# Minibinder for a Nocardioides DUF222 domain-containing protein

The target is a DUF222 domain-containing protein from Nocardioides.

Target sequence: MAEFAPMEFGAAIGMSTDSARSLVGDALELAHRLKQTWKLVRAGKVPLWKARRLAQLTTTLPLDGAEFVDRQVAGFVGKISWAGIERLVDQARVMFDPEGAEKQRREAADGRRFDVHTDEATHDGTVHVEGVLDLGDAIDLDAAVRQGAEELAALGSTESLDVRRSIAVGELARRQLAFDLRAEAG

Starting design, the first reference: NRERRRRLRPPLEILLDLLQIAIREVEERSDPGSEEARRELAHYKEFAAEVEAALRQLDALDAAD

Predicted structure:
């Protein structure tokens, strides 16, 4: 029954910034799901910055989970430590959304990732790439990149090794994309 | 229409309350003259003015009905 999701509310009043959308989301969470904490904020007994951080943690809980956290934080008049708040939110997730708690535990245990930050490109047109790979995958990737860099040099490239390795990653990606196009057409 | 206006008013009022508290907290900070504090304050005040204008528009439309 969220009458207005933050994006719908923002569009209705013509706002467009991420900061404004965050403020709207925090206001709605406090007013509708963290009512006791919000009352204390309005009374000047809990600082807004702390209530906003709490709201950002509770937004993914089911309603009864958010209300559980609200009662506990309000009972301490907001004096609970940040670590205590995080434990309360974790407890609420286990109690009221055990499937979500299990998913979160699985995701936290698996540290593998591969990120290409195209939304954060430098003004010179380069992009940061980072990841944590399985050892076997990393060995295979390094071998393929090394081979590509060597092939570029053998074909006459005068680029540095670092640049040739970077180009080789791009060539691997284009090779895969070309393969996918043939498979779809085929 | 009147139903949409009725549903919009409470969340706008909540947001205005929050923004007024945010403004007060920035003004009471030990370093209220910092460039960061001034930018933050300007942002909250500009947004609060937008919310106030939206509430006045709702009042005007309700009076016309």
């Amino acid at each position: 029954m969220a009458e207005f999701a933050p994006m719908e509310f923002g569009a209705a009043i013509g706002m467009s910034t991420d900061s404004a959308r965050s403020l709207v989301g925090d206001a709605l969470e406090l007013a509708h799901r963290l009512k006791q904490t919000w009352k204390l904020v309005r009374a000047g007994k809990v600082p807004l910055w702390k209530a906003r951080r709490l709201a950002q943690l509770t937004t993914t809980l089911p309603l009864d989970g958010a209300e559980f956290v609200d009662r506990q934080v309000a009972g301490f008049v907001g004096k609970i430590s940040w670590a205590g708040i995080e434990r309360l939110v974790d407890q609420a997730r286990v109690m009221f959304d055990p499937e979500g708690a299990e998913k979160q535990r699985r995701e936290a245990a698996d540290g593998r990732r591969f990120d290409v930050h195209t939304d954060e490109a430098t003004h010179d047109g380069t992009v940061h790439v980072e990841g944590v790979l399985d050892l076997g995958d990393a060995i295979d990737l390094d071998a393929a990149v090394r081979q590509g860099a060597e092939e570029l040099a053998a074909l006459g490239s005068t680029e540095s090794l670092d640049v040739r390795r970077s180009i080789a990653v791009g060539e691997l990606a284009r090779r895969q994309l070309a393969f996918d196009l043939r498979a779809e057409a085929g | 229409n009147r139903e949409r206006r009725r549903r919009l008013r409470p969340p706008l009022e909540i947001l205005l309350d929050l923004l007024q508290i945010a403004i007060r907290e920035v003004e009471e900070r030990s370093d209220p003259g910092s460039e960061e504090a001034r930018r933050e304050l300007a942002h909250y005040k500009e947004f609060a003015a937008e919310v106030e204008a939206a509430l006045r528009q709702l009042d005007a439309l309700d009076a016309a009905d």

Everything below, from the shapes of the complexes to the verdicts on binding, is computed from predicted structures; none of it has been measured.

## Helix 1 beside Phe4, Phe9 and Arg42

Round 1 makes two mutations in the binder's first helix: proline 11 to lysine and aspartate 17 to glutamate. Proline 11 rests against the target's Phe4 and Phe9. Aspartate 17, further along the helix, touches the target's Trp38 and forms a salt bridge with its Arg42.

The double mutant comes out ahead in the prediction and becomes the new reference. Lysine 11 keeps both phenylalanines and reaches the target's Leu28 as well, while glutamate 17 keeps the salt bridge and Trp38 and adds packing against Arg42. A likely reason is that both new side chains are longer and flexible, so they cover more of the target, and glutamate does so without giving up the negative charge that suits Arg42. The two changes arrive together, so their shares cannot be separated.

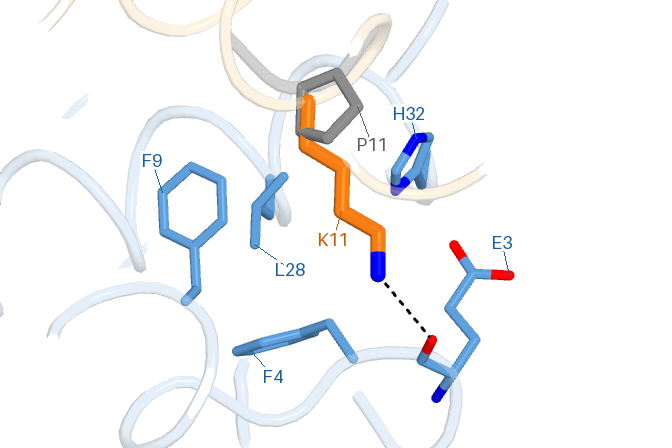
Close-up of proline 11 to lysine, with the old side chain in gray, the new one in orange and the target's Glu3, Phe4, Phe9, Leu28 and His32 in blue. Throughout, dashed lines are the polar contacts of just the one model drawn; a bond that most other predictions lack is treated as absent in the text.

## The middle of helix 1

Round 2 mutates leucine 18 to glutamine and, on the binder's second helix, glutamate 50 to arginine. Leucine 18 lies at the center of the contact, against the target's Ala27, Trp38 and Leu48. Glutamate 50 only grazes the target's Ile13.

This pair is predicted to bind much worse, and the reference stays as it was. Glutamine 18 still touches Ala27 and Leu48 and hydrogen-bonds to the backbone of Leu23 and Ala27, but it loses Trp38. Arginine 50 gains a hydrogen bond to the backbone of Gly14 and rests on Met15. New hydrogen bonds evidently do not rescue the design; a probable cause is the polar group placed among nonpolar target side chains at position 18, though arginine 50 may share the blame.

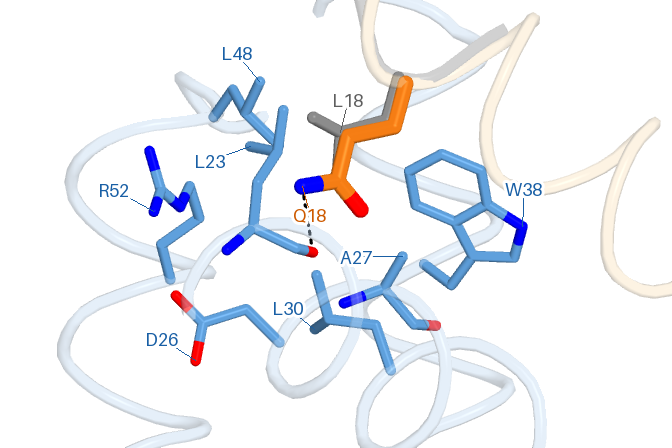
Close-up of leucine 18 to glutamine, with the target's Leu23, Asp26, Ala27, Leu30, Trp38, Leu48 and Arg52.

Round 3 combines leucine 15 to methionine, isoleucine 21 to valine and glutamate 50 to methionine. Leucine 15 sits against the target's Phe9, Leu23 and Val24. Isoleucine 21 touches Trp38, Val41, Arg42 and Leu48, and glutamate 50 again has only its slight contact with Ile13.

By the score the triple mutant is far inferior, so it is dropped. The binder shifts on the target. Methionine 15 keeps only Val24 and valine 21 only Leu48, while methionine 50 gains Phe9 and Ile13. Valine is smaller than isoleucine, which may explain part of the lost contact at position 21, but the shift affects everything at once and no single mutation can be held responsible.

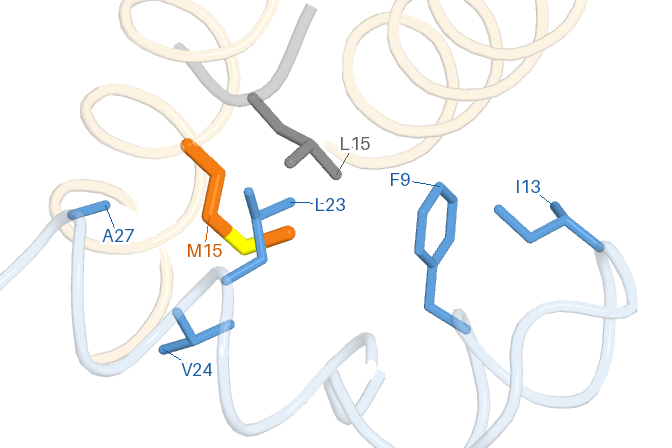
Close-up of leucine 15 to methionine, with the target's Phe9, Ile13, Leu23, Val24 and Ala27.

## The end of helix 1, by Pro47 and Leu48

Round 4 changes alanine 22 to serine and glutamate 25 to leucine. Alanine 22 lies at the edge of the target's Leu48. Glutamate 25 covers Pro47 and Leu48 and hydrogen-bonds to the backbone of Leu48.

Predicted binding is sharply reduced, and the reference is kept. The model no longer places the binder with any certainty, so the new contacts cannot be read. One plausible factor is that leucine has no polar group with which to replace glutamate's hydrogen bond, but serine 22 came along too.

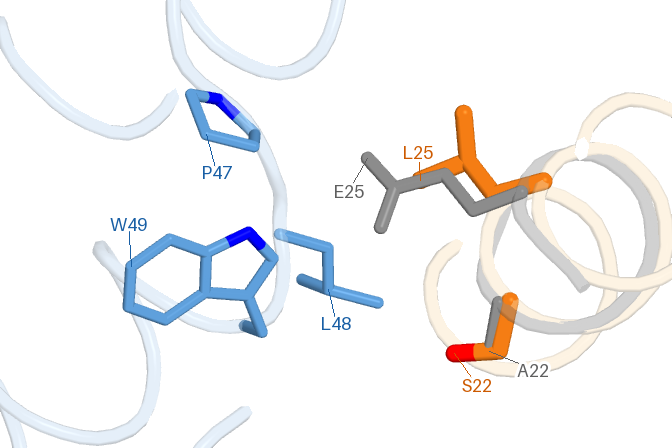
Close-up of glutamate 25 to leucine and alanine 22 to serine, the variant laid onto the earlier design's pose, with the target's Pro47, Leu48 and Trp49.

## Helix 1 facing Phe9, Leu23 and Val24

Round 5 takes leucine 12 to glutamate and leucine 15 to isoleucine. Leucine 12 touches the target's Phe9 and Ile13; leucine 15 touches Phe9, Leu23 and Val24.

Predicted binding is essentially unchanged, and the reference stands. Glutamate 12 holds no steady contact with the target, and isoleucine 15 keeps only Val24. Lysine 11 lets go of Phe9, and the hydrogen bond from the binder's histidine 43 to the target's Ser19 disappears, while leucine 18 picks up Leu23. A charge in place of a greasy side chain would normally be expected to cost something here; the contacts do not explain why the score holds.

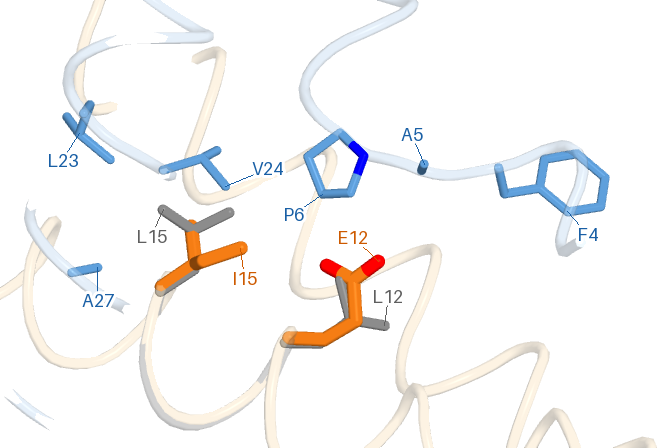
Close-up of leucine 15 to isoleucine and leucine 12 to glutamate, the old binder laid onto the new pose, with the target's Phe4, Ala5, Pro6, Leu23, Val24 and Ala27.

Round 6 brings leucine 15 to histidine, leucine 18 to alanine and alanine 22 to leucine. The two leucines have the contacts already described, and alanine 22 has its marginal one with Leu48.

The model rates this variant much less likely to bind, and it is not carried forward. Histidine 15 touches only Val24. Alanine 18 gives up Ala27, Trp38 and Leu48 for Leu23 alone, and leucine 22 now rests on Leu48. The likeliest reading is that alanine is too small to fill the place of leucine 18, and that the added bulk at 22 does not make up for it. The other two mutations still cloud that inference.

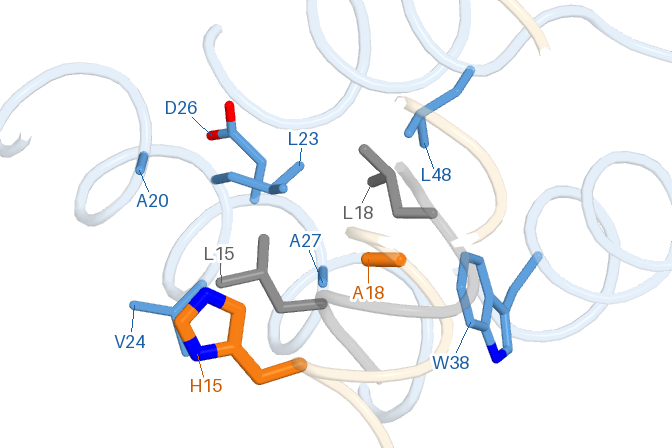
Close-up of leucine 15 to histidine and leucine 18 to alanine, with the target's Ala20, Leu23, Val24, Asp26, Ala27, Trp38 and Leu48.

Round 7 pairs leucine 12 to methionine with leucine 19 to phenylalanine. Leucine 12 sits on Phe9 and Ile13, and leucine 19 on Leu23.

The pair falls far behind in the prediction, leaving the reference in place. Methionine 12 retains Phe9 but not Ile13, and phenylalanine 19 adds Met15 to Leu23. Elsewhere, leucine 18 loses Trp38 and histidine 43 loses Ser19. The larger ring at 19 may disturb its neighbors, but the contacts alone do not account for so large a drop.

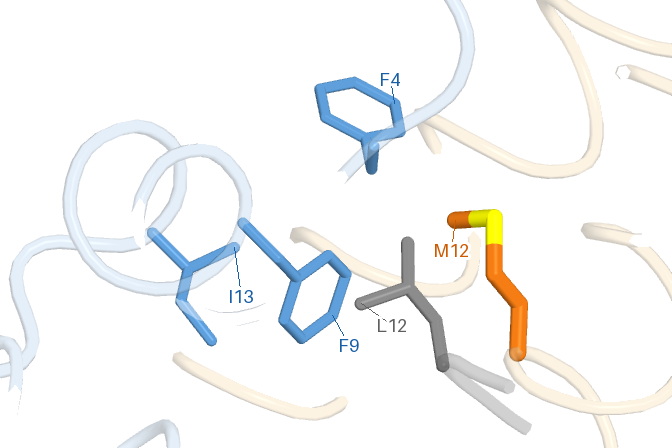
Close-up of leucine 12 to methionine, with the target's Phe4, Phe9 and Ile13.

## Along the whole of helix 1

Round 8 spreads three mutations over the helix: leucine 8 to tyrosine, isoleucine 14 to phenylalanine and glutamate 25 to glutamine. In the reference, leucine 8 touches Phe9, isoleucine 14 touches Ala27 and Ala31, and glutamate 25 has its contacts with Pro47 and Leu48.

The variant is inferior by the score and is set aside. Tyrosine 8 gains Phe4 and Ala12, and phenylalanine 14 gains Leu30 and Trp38. Glutamine 25 keeps its hydrogen bond to the backbone of Leu48 but no longer packs there, leucine 15 loses Phe9 and Val24, and isoleucine 21 loses Leu48. Perhaps the larger rings win their own contacts at the expense of neighboring ones; which mutation matters most remains open.

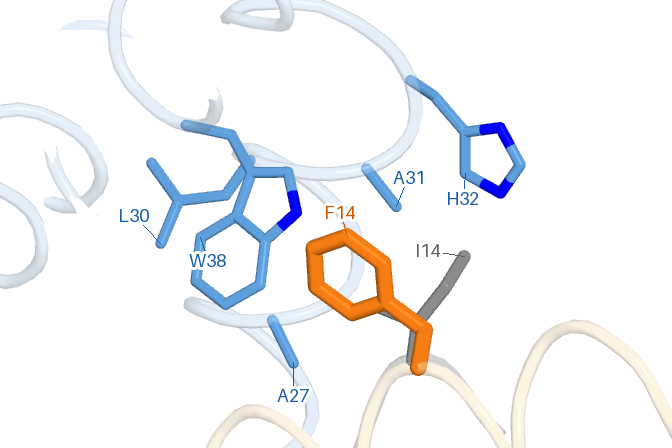
Close-up of isoleucine 14 to phenylalanine, with the target's Ala27, Leu30, Ala31, His32 and Trp38.

## Helix 2 beside Met15 and Ser19

Round 9 returns to leucine 15 to isoleucine, now with histidine 43 to leucine on the second helix. Leucine 15 touches Phe9, Leu23 and Val24, and histidine 43 hydrogen-bonds to Ser19.

The prediction shows no real difference, and the reference is retained. Isoleucine 15 again keeps only Val24, and leucine 43, unable to make a side-chain hydrogen bond, merely skims Ile13, Gly14 and Met15. Phenylalanine 47 and glutamate 50 pick up Phe9, while tyrosine 44 loses Leu23. Gains and losses may roughly offset each other, so the bond to Ser19 does not look essential.

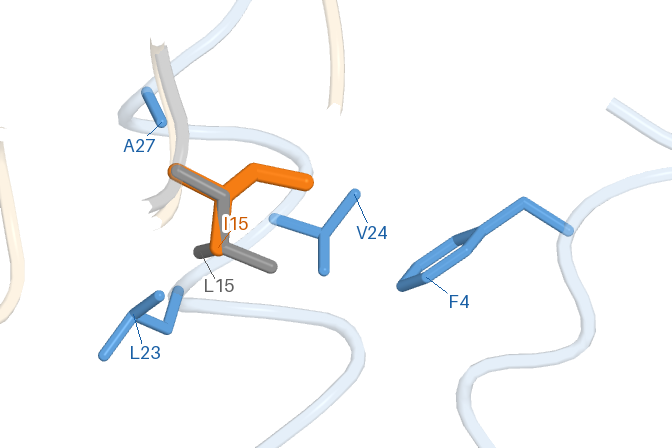
Close-up of leucine 15 to isoleucine, the old binder laid onto the new pose, with the target's Phe4, Leu23, Val24 and Ala27.

Round 10 combines leucine 8 to methionine, leucine 18 to phenylalanine and phenylalanine 47 to tyrosine. Leucine 8 touches Phe9; leucine 18 touches Ala27, Trp38 and Leu48; phenylalanine 47 lies against Ile13, Met15, Ala20 and Leu23.

This triple mutant is predicted to bind better, and it becomes the reference. Phenylalanine 18 keeps all its old contacts and adds Leu23, Asp26, Leu30 and Arg52. Methionine 8 adds Phe4. Tyrosine 47 loses Ile13 but gains a hydrogen bond to Thr17. The most natural inference is that a large aromatic ring fills the nonpolar site at 18 more fully than leucine does, although the other two changes may contribute.

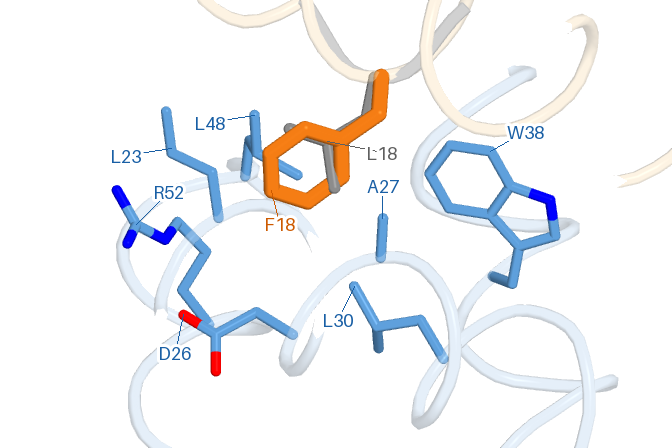
Close-up of leucine 18 to phenylalanine, with the target's Leu23, Asp26, Ala27, Leu30, Trp38, Leu48 and Arg52.

## Position 15 and the outward side of helix 2

Round 11 mutates leucine 15 to tyrosine and alanine 42 to arginine. In the new reference leucine 15 rests on Met15 and Val24, while alanine 42 has no steady contact with the target.

The variant scores level with the reference, which remains. Tyrosine 15 trades Met15 for Phe9, Ile13 and Leu23 and keeps Val24; arginine 42 still meets nothing. Meanwhile arginine 4 loses Phe4, methionine 8 loses Phe9 and tyrosine 47 loses Met15. These losses may cancel what the larger ring gains.

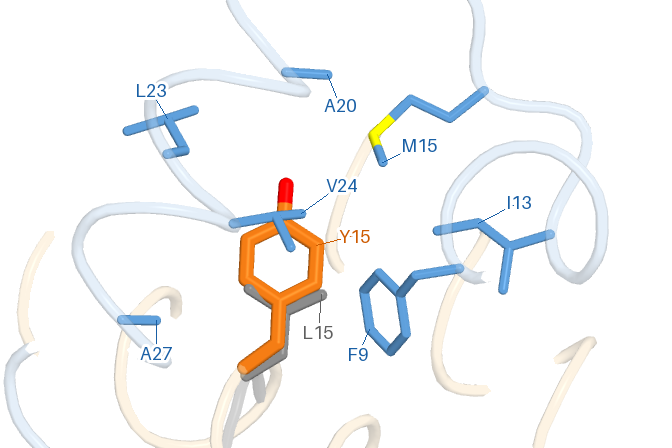
Close-up of leucine 15 to tyrosine, with the target's Phe9, Ile13, Met15, Ala20, Leu23, Val24 and Ala27.

## Positions 18 and 47 together

Round 12 cuts back two aromatic residues: phenylalanine 18 to serine and tyrosine 47 to alanine. Phenylalanine 18 spans the target from Leu23 to Arg52, including Trp38 and Leu48. Tyrosine 47 covers Met15, Ala20 and Leu23 and hydrogen-bonds to Thr17.

Binding is predicted to be very much worse, and the mutations are discarded. Serine 18 retains only Leu23, and alanine 47 barely meets Met15. Small side chains probably leave much of the nonpolar surface uncovered, though the test does not divide the loss between the two sites.

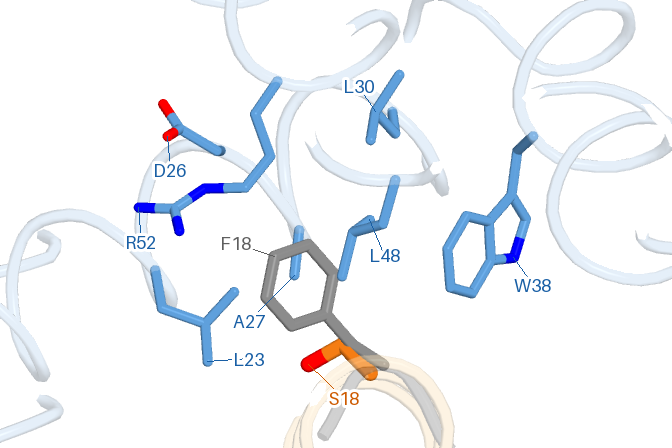
Close-up of phenylalanine 18 to serine, with the target's Leu23, Asp26, Ala27, Leu30, Trp38, Leu48 and Arg52.

## Away from the contact surface

Round 13 places arginine at two positions on helix 2, alanine 42 and lysine 45. Neither original residue has a steady contact with the target.

The model sees no meaningful change, so the reference continues. Both arginines also lack steady contacts, and the only recorded loss is lysine 11's contact with Phe4. Side chains that do not meet the target would be expected to matter little.

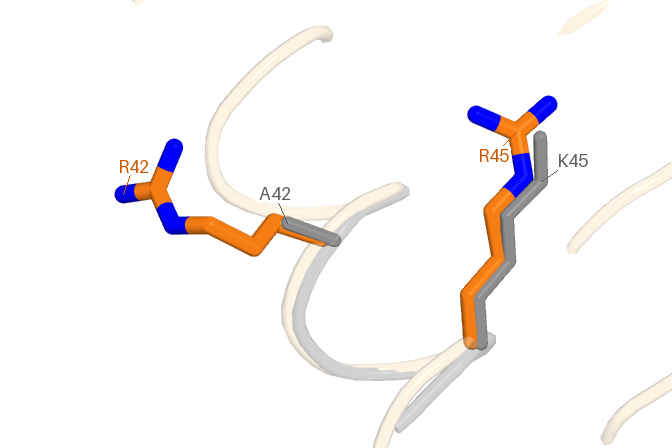
Close-up of alanine 42 to arginine and lysine 45 to arginine, where no target residue is near enough to be drawn.

Round 14 joins asparagine 1 to glycine, leucine 15 to tyrosine and alanine 60 to isoleucine. Positions 1 and 60 have no steady contact, and leucine 15 touches Met15 and Val24.

Once more the variant neither gains nor loses appreciably, and the reference holds. Tyrosine 15 reaches Ile13, Leu23 and Val24, while positions 1 and 60 remain out of contact. Arginine 4 loses Phe4 and tyrosine 47 loses Met15, which may again balance the gain at 15.

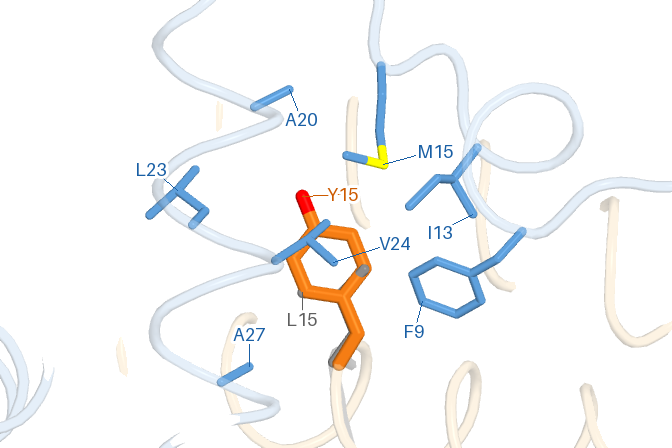
Close-up of leucine 15 to tyrosine, with the target's Phe9, Ile13, Met15, Ala20, Leu23, Val24 and Ala27.

## Where the two helices meet Phe9 and Leu23

Round 15 changes leucine 12 to tyrosine and tyrosine 44 to aspartate. Leucine 12 touches Phe9 and Ile13, and tyrosine 44, on helix 2, touches Leu23.

The result is behind the reference in the prediction, so the mutations are not kept. The binder shifts; tyrosine 12 moves to Phe4 and Met7, with a hydrogen bond to the backbone of Met7, and aspartate 44 scarcely reaches Leu23. A small charged side chain is a poor match for leucine, which may be part of the reason, but tyrosine 12 changes the contact too.

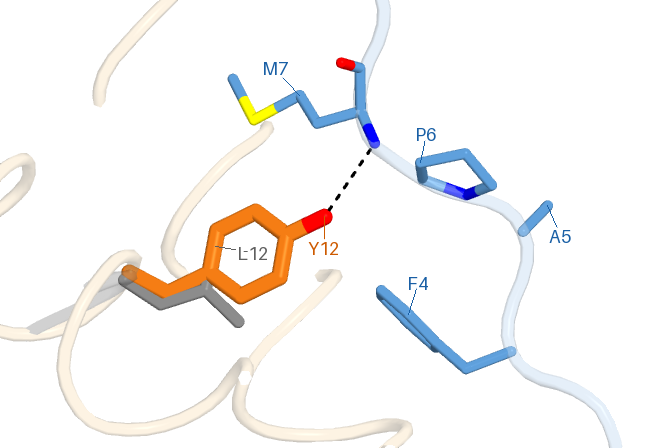
Close-up of leucine 12 to tyrosine, the old binder laid onto the new pose, with the target's Phe4, Ala5, Pro6 and Met7.

## The resulting design

The best design overall is the reference set in round 10. It carries methionine 8, lysine 11, glutamate 17, phenylalanine 18 and tyrosine 47, and is predicted to bind better than the starting design.

Final design: NRERRRRMRPKLEILLEFLQIAIREVEERSDPGSEEARRELAHYKEYAAEVEAALRQLDALDAAD

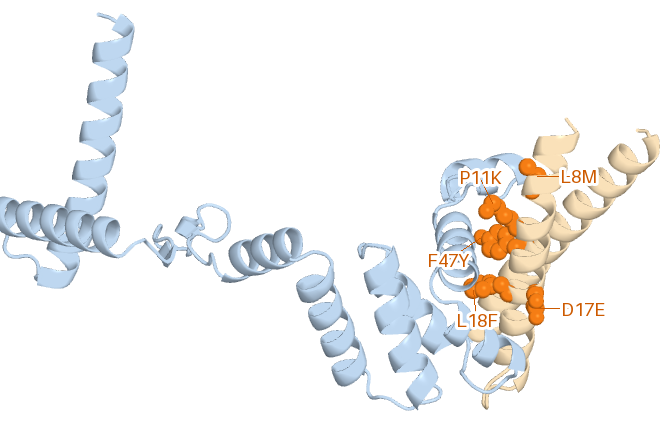
The whole final complex, with the target in pale blue, the binder in pale orange and the side chains that differ from the start as orange spheres.

## What this target wants from a binder

The predictions favor a first helix with a broad nonpolar face. Position 18 is its center: phenylalanine appears in the improved design, while glutamine, alanine and serine all appear in much weaker ones. Every one of those tests includes other mutations, but together they favor a large nonpolar side chain against Trp38, Leu48 and their neighbors. Isoleucine suits positions 14 and 21, where the larger phenylalanine and smaller valine, respectively, occur in losing combinations.

Charge belongs at the rim. An acid at 17 pairs with Arg42, and the longer glutamate is in the better design. Glutamate at 25 both covers Pro47 and Leu48 and bonds to the backbone there; combinations that replace it lose ground. Lysine at 11 can lie along Phe4, Phe9 and Leu28.

On helix 2, tyrosine at 47 combines aromatic packing with a hydrogen bond to Thr17, and tyrosine at 44 covers Leu23. Removing either coincides with weaker predictions, always alongside another mutation.

Some positions are more forgiving. Position 15 accepts leucine, isoleucine or tyrosine with little change, whereas histidine and methionine occur only in failing combinations. Position 12 gives no simple rule, since glutamate is tolerated there in one pairing while methionine and tyrosine sit in weaker ones. Changes at 1, 42, 45 and 60, away from the target, offer little to gain. The main things to avoid are small or polar side chains at 18, and trading away the acids at 17 and 25.